# Shaping a minibinder against a pyridoxamine 5'-phosphate oxidase family protein

A phenylalanine projects from a loop of the target, a pyridoxamine 5'-phosphate oxidase family protein from the Terrabacteria group, into a site bordered by strands and short helices. The structures here are predictions, and every verdict on binding is computed from them rather than measured.

Target sequence: MTATSAHSTETATTPGPRSRAGRRRDTERRLAGDVDLWVATASTEGMPYLVPLSFDWDGATLLVATPTASPTGRNLAASRTVRLGLGATRDVTMIDGDVEVLDLSALPAERGDRFAARTGFDPRTLATPYRWFRITPRRIQAWREADELTGRDLMRDGHWLA

Starting binder, 71 residues: NNGPKVELTPEEYEAMKQRVLKTMDDYAAKALPGQDSTEQEANIIALAAELRETGQTDLLRELLAIHKNMF

The predicted pose of the binder on its target:
């Protein structure tokens, strides 16, 4: 038995596995507080693509923006689905979502204003064509170490699990 | 490493804001596959340095956000 914390540089101990309720709380806090995430898409030929985008969470959906002609923009418009990654690789949040594609003018101004205030970026100020992509989560998984693999599903079919 | 904030008149602030927006838009237009964005990247670097030196932290944040929203 090695009870020493000599291998940890930032903390004295690593906490045990979080409950599902605790992970949901952590996940919602991350969604409310973070302003960038990883966006994974694929072309119609299956070519993967992974880039960061800024986002804003309104309590139900994530809003992102990217140029209409960008690889991410084209992939999202074609597939209407996305996988998102938040957090460090040892503190994972993964979201699978359905994508609604909106012209910039189709979003209420208040929602775009909130995005701009939170992210520091407002695509409505640019001449380059952008669209909004509104993402509704269908599946959410969260885990840290291997002792959190059991119970990692927090949302399935768009519903938080108890 | 931002310098002390230089107070701008409303006219000076608006002019700087328009420079920031143009610089961002010029870059976004070049970030498509196969485009050469070397000049636009240099313009971002130069404007960011000016904004840092004059303590224009809100405009700097806006300028630098473009790279996270164009791919």
């Amino acid at each position: 038995m090695t009870a020493t914390s000599a291998h940890s540089t930032e903390t004295a101990t690593t906490p045990g596995p979080r409950s599902r309720a605790g992970r949901r709380r952590d996940t919602e806090r991350r969604l409310a507080g973070d302003v960038d995430l990883w966006v994974a898409t694929a072309s119609t030929e299956g070519m993967p693509y992974l880039v960061p985008l800024s986002f804003d969470w309104d309590g139900a959906t994530l809003l992102v923006a990217t140029p209409t002609a960008s690889p991410t923009g084209r992939n999202l418009a074609a597939s209407r689905t996305v996988r998102l990654g938040l957090g460090a690789t040892r503190d994972v949040t993964m979201i699978d979502g359905d994508v609604e594609v909106l012209d910039l003018s189709a979003l209420p101004a208040e929602r775009g204003d909130r995005f701009a205030a939170r992210t520091g970026f407002d695509p409505r100020t640019l001449a380059t064509p952008y669209r909004w992509f509104r993402i509704t989560p269908r599946r959410i998984q969260a885990w840290r170490e291997a002792d959190e693999l059991t119970g990692r599903d927090l949302m399935r079919d768009g519903h938080w699990l108890a | 490493n931002n310098g002390p904030k230089v107070e701008l008149t409303p006219e000076e602030y608006e002019a700087m804001k328009q420079r920031v927006l143009k610089t961002m838009d010029d870059y976004a237009a070049k970030a498509l596959p196969g485009q050469d964005s070397t000049e636009q990247e240099a313009n971002i670097i130069a404007l960011a340095a000016e904004l840092r030196e004059t303590g224009q932290t809100d405009l700097l944040r806006e300028l630098l956000a473009i790279h996270k929203n164009m791919f």

That phenylalanine is the target's F121. The binder approaches it with helices 1 and 3, while its C-terminal tail lies near the target's V51 and T72. Each trial alters the parent sequence, meaning the best design so far.

## 1. I66->R

I66->R is predicted to be damaging. In helix 3, I66 rests against the target's F121, whereas the arginine variant finds no reliable docking position. A long, charged side chain probably suits this nonpolar spot poorly, and I66 stays.

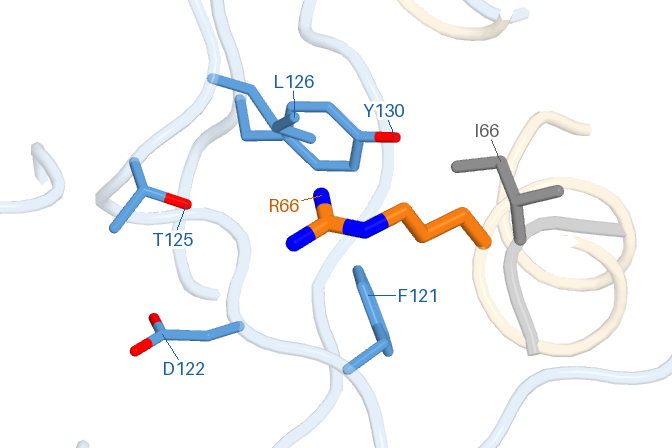
I66->R near target F121, L126 and Y130, with the old side chain gray, the new one orange and target residues blue. Dashes in these pictures mark polar contacts in a single prediction; the text goes by what most predictions agree on, which may be fewer bonds.

## 2. M24->V

M24->V is predicted to boost binding and enters the parent sequence. The methionine in helix 1 leans on target F121, while valine only grazes target L126. Binder L21 and I66 now reach L126, and binder N69 reaches target L53, although K68's packing on target D36 and some backbone hydrogen bonds lapse. The shorter side chain may let its neighbors settle closer.

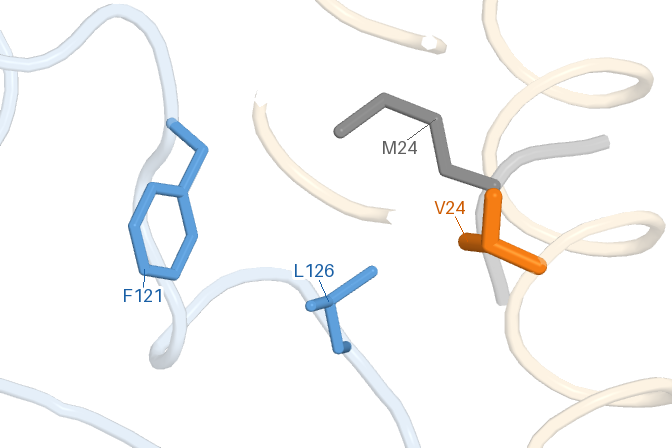
M24->V beside target F121 and L126.

## 3. D25->R

D25->R is predicted to be tolerated, with no gain, so D25 remains. This helix 1 aspartate touches target L126 and A127 and hydrogen-bonds to T128 and the A127 and T128 backbone. Arginine keeps only the A127 contact. Those bonds appear dispensable, though a new contact between binder A65 and target G120 may offset their loss.

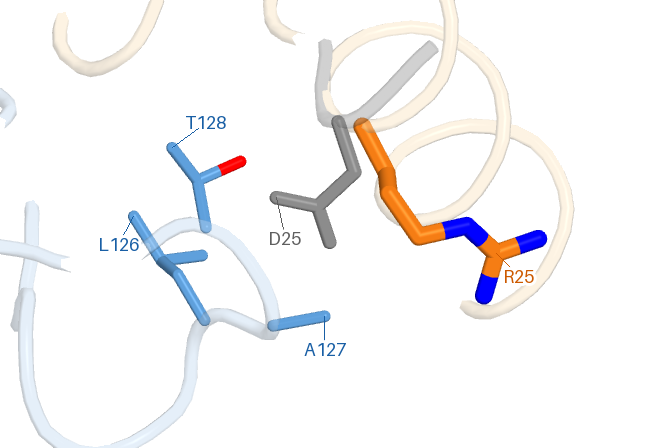
D25->R beside target L126, A127 and T128.

## 4. N69->Y

With N69->Y, the design ranks far lower and is set aside. N69, in helix 3, nestles against target L53, S54 and F121, hydrogen-bonding to both the side chain and backbone of S54. The tyrosine variant has no dependable bound arrangement, plausibly because a bulky ring cannot reproduce the small amide's fit.

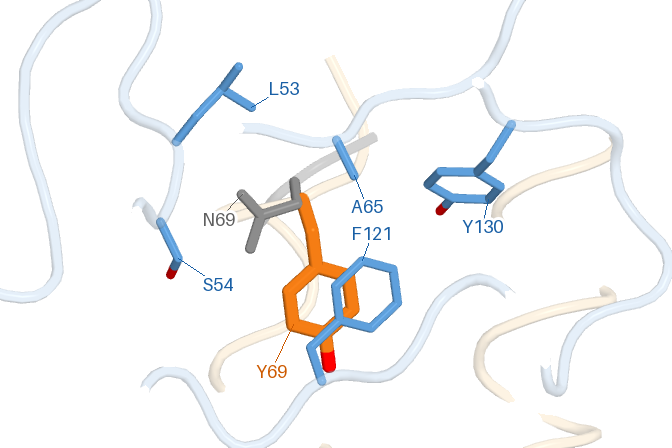
N69->Y among target L53, S54, F121 and Y130.

## 5. L21->P

L21->P is predicted to stabilize the complex greatly and becomes the parent sequence. Leucine in helix 1 contacts target L126, while proline merely brushes T125 and L126. Binder L32 gains target P67 and S70, and binder F71 leaves target V51. Proline usually strains a helix and might shift this one, but the contacts do not explain so large a gain.

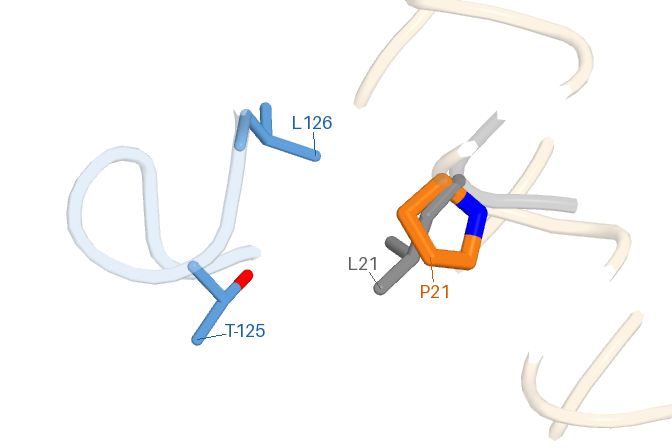
L21->P beside target T125 and L126.

## 6. E62->M

For E62->M, the prediction is much worse binding, and glutamate is kept. E62 in helix 3 scarcely reaches target G120, yet the methionine variant cannot be placed with confidence. So faint a contact does not account for the result.

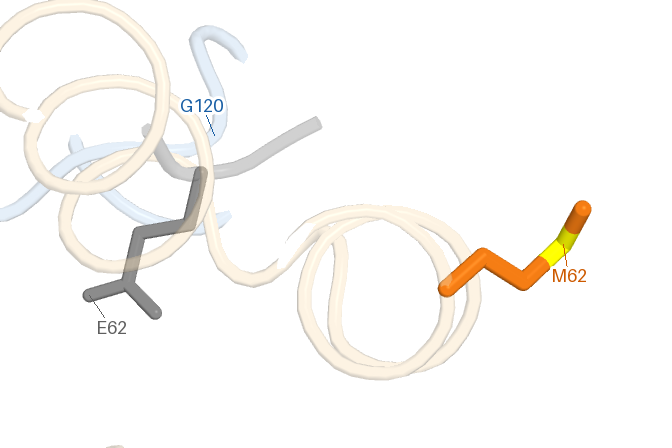
E62->M near target G120, with the variant laid onto the earlier design's pose.

## 7. E14->A + P21->L + A31->V

E14->A + P21->L + A31->V ranks higher, and all three helix 1 changes carry forward. Positions 14 and 31 have no lasting target contact before or after. The restored leucine meets target L126 again, and binder K68 regains its packing on target D36. No single change can take the credit, but proline is evidently unnecessary in this combination.

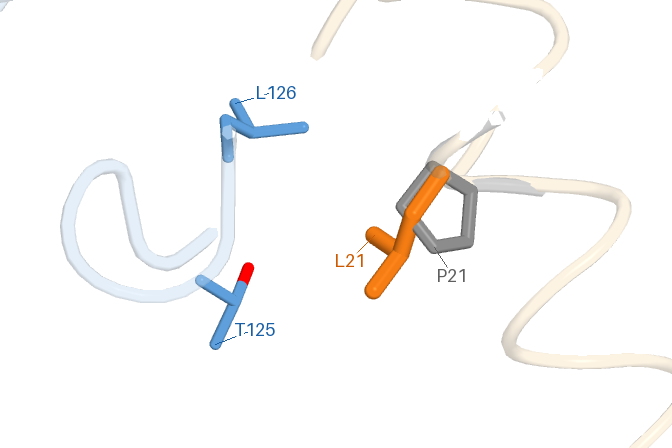
P21->L beside target T125 and L126.

## 8. N69->W

N69->W is predicted to diminish binding sharply, so asparagine stays. Tryptophan touches target F121 and Y130 and keeps the backbone bond to T66, but gives up the side-chain bonds to S54. Despite some new contacts elsewhere, binder A65 and I66 both lose target F121, suggesting that the large ring pries helix 3 away.

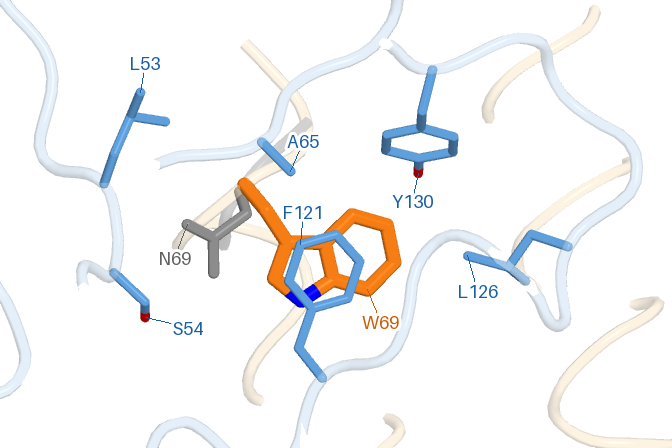
N69->W among target L53, S54, F121, L126 and Y130.

## 9. K68->Q + N69->W + F71->A

The combination K68->Q + N69->W + F71->A ranks far lower and is dropped. Position 68 in helix 3 loses its salt bridge to target D36. Tryptophan lies against target D36, P52 and L53, without bonding to S54. The terminal alanine touches target V51 but lacks F71's backbone bonds to Y49 and T72. N69->W is costly alone and could suffice to explain this.

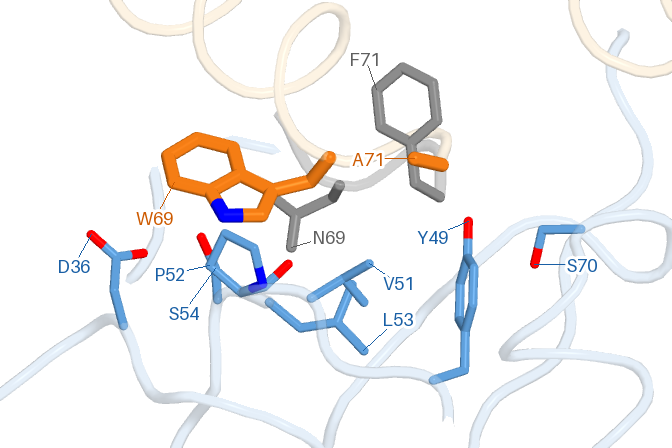
N69->W + F71->A near target D36, Y49, V51, P52, L53 and S54.

## 10. N2->L

N2->L leaves predicted binding essentially unchanged and is not adopted. Neither side chain in this N-terminal loop makes steady contact with the target, so the added hydrophobic surface has no apparent partner.

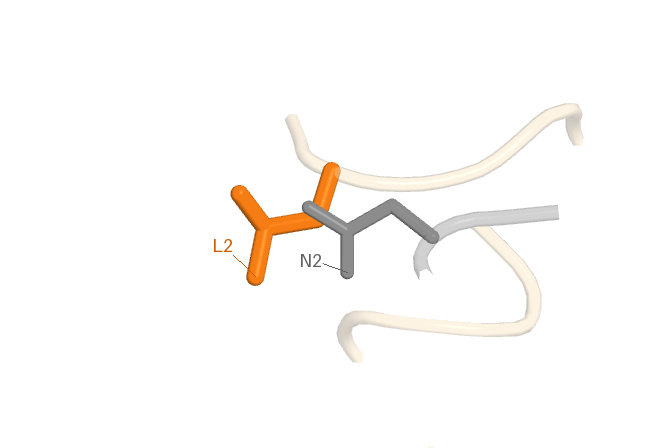
N2->L, with no target residue close enough to draw.

## 11. F71->Y

F71->Y is predicted to be tolerated, and the parent sequence stands. Tyrosine retains the tail's backbone bonds to target Y49 and T72 and adds contact with V51, while binder K68 loses its packing on target D36. A grip made through the backbone may be largely indifferent to an extra hydroxyl.

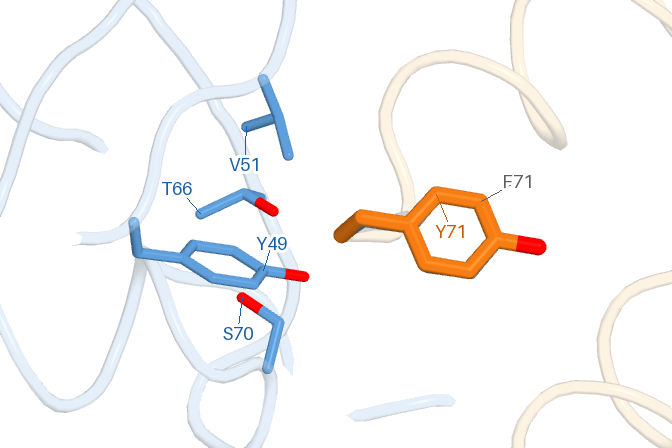
F71->Y near target Y49, V51, T66 and S70.

## 12. L32->T

L32->T is predicted to destabilize the complex severely and is discarded. Leucine in helix 1 covers target P67, A69 and S70, whereas threonine only skims A69 and R74. Binder V31 picks up target A69, but binder L21, A65 and K68 each lose a contact. The shorter, polar side chain probably leaves this patch underfilled.

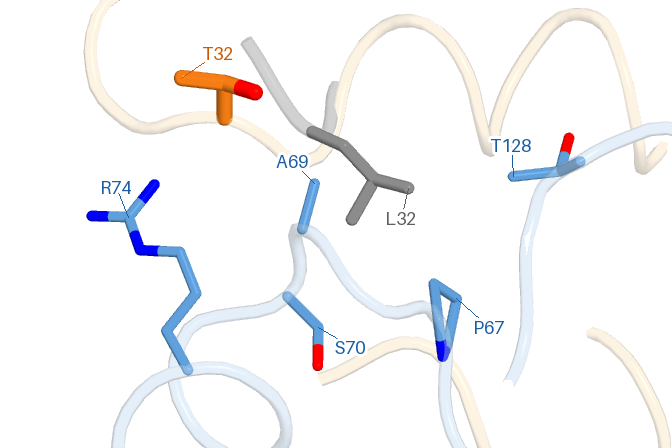
L32->T near target P67, A69, S70 and R74.

## 13. V24->T + D25->P + E62->Q

Together, V24->T + D25->P + E62->Q are predicted to bind far worse, with no trustworthy docking, and none is kept. Threonine adds polarity near target L126, proline removes the aspartate that bonds to target T128 and may distort helix 1, and glutamine removes a charge near target G120. Their effects cannot be separated.

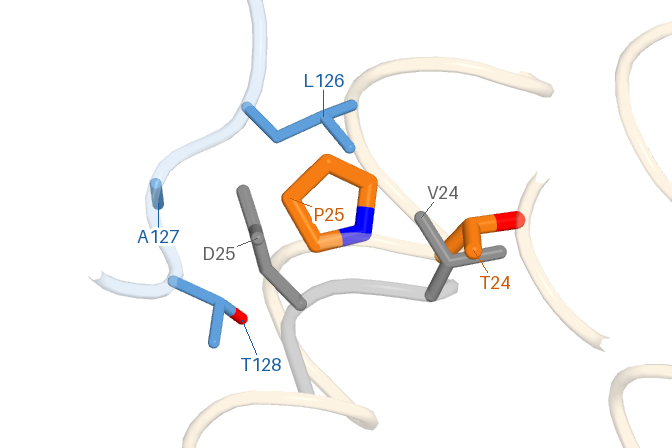
D25->P + V24->T beside target L126, A127 and T128.

## 14. A65->M + N69->V + F71->S

A65->M + N69->V + F71->S is predicted to be highly damaging, so the parent sequence holds. Methionine keeps alanine's contact with target F121. Valine touches target L53, F121 and Y130 but cannot offer side-chain bonds to S54. Serine keeps the backbone bond to target Y49 and meets V51, but loses T72. Losing the amide is a plausible cause, though it is not isolated here.

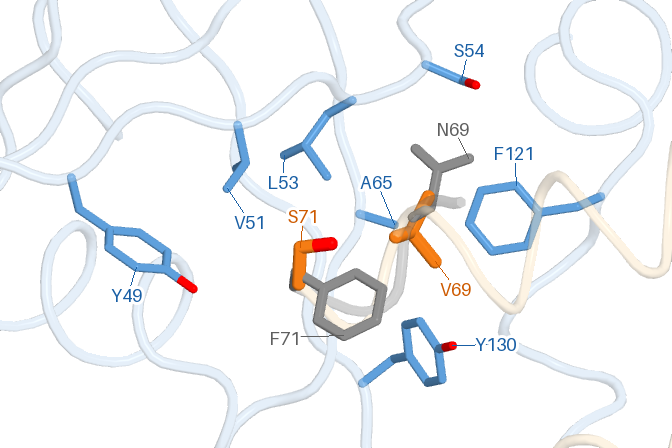
N69->V + F71->S near target Y49, V51, L53, S54 and F121.

## 15. K68->Q

K68->Q ranks level with the parent sequence, and lysine is retained. Glutamine replaces the salt bridge to target D36 with a hydrogen bond and still touches P52, while binder M70 loses target P67. A neutral polar partner seems sufficient for D36.

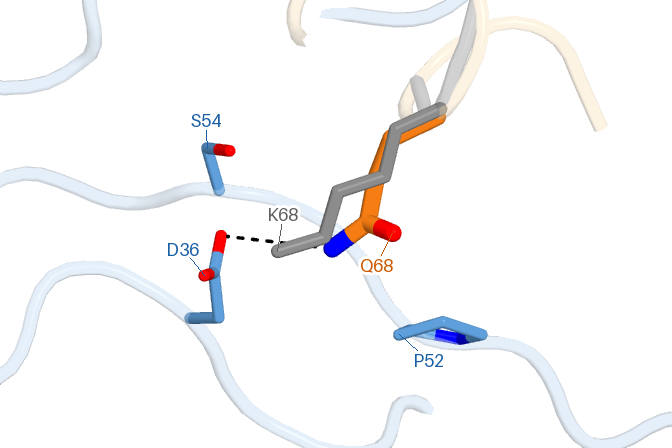
K68->Q beside target D36, P52 and S54.

## 16. V24->D + E62->R + F71->H

V24->D + E62->R + F71->H ranks far lower and is not carried forward. The changes put a charge near nonpolar target L126, reverse the charge near target G120 and alter the ring on the tail. No convincing complex emerges, so the responsible change remains unknown.

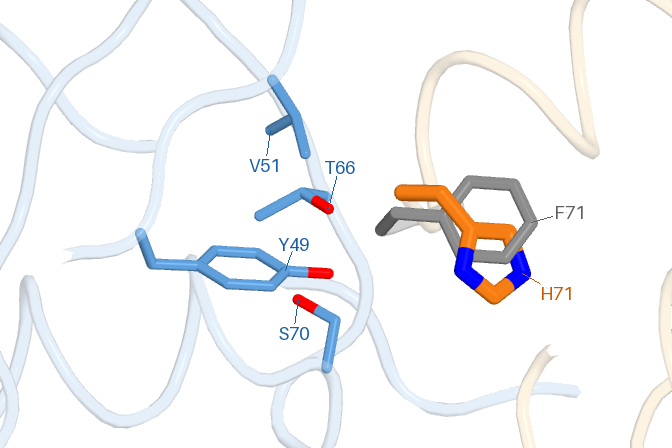
F71->H near target Y49, V51, T66 and S70, with the variant laid onto the earlier design's pose.

## What the predictions favor

The best design comes from trial 7 and carries E14->A + M24->V + A31->V relative to the start. It ranks far higher than the starting binder, with a confidently predicted interface.

Final sequence: NNGPKVELTPEEYAAMKQRVLKTVDDYAAKVLPGQDSTEQEANIIALAAELRETGQTDLLRELLAIHKNMF

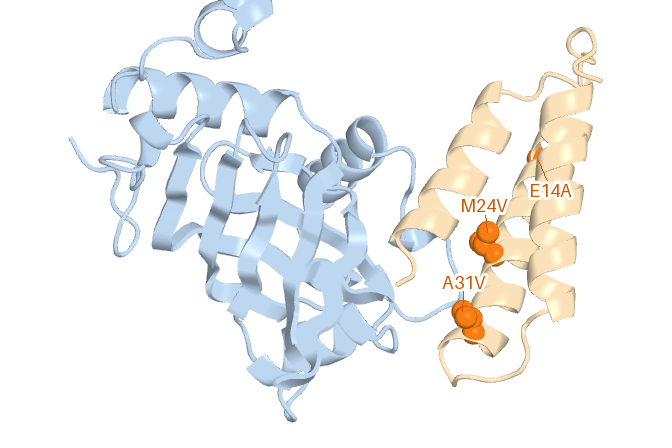
The final complex, with the target pale blue, the binder pale orange and side chains that differ from the start as orange spheres.

The predictions favor nonpolar binder residues around the target's F121 and L126: A65, I66 and L21, with valine preferred to methionine at 24. Binder L32 supplies a sizable hydrophobic side chain for target P67, A69 and S70. At binder position 69, a compact amide that hydrogen-bonds to target S54 outperforms both aromatic replacements tried alone.

Other binder positions allow more freedom. Lysine or glutamine at 68 can pair with target D36, and aspartate or arginine serves at 25 beside target A127. Either phenylalanine or tyrosine at 71 supports the backbone bonds to target Y49 and T72.

The predictions argue against arginine at 66, large rings at 69 and threonine at 32. They also favor keeping E62, since every variant that replaces it fares much worse, for reasons its contacts do not reveal.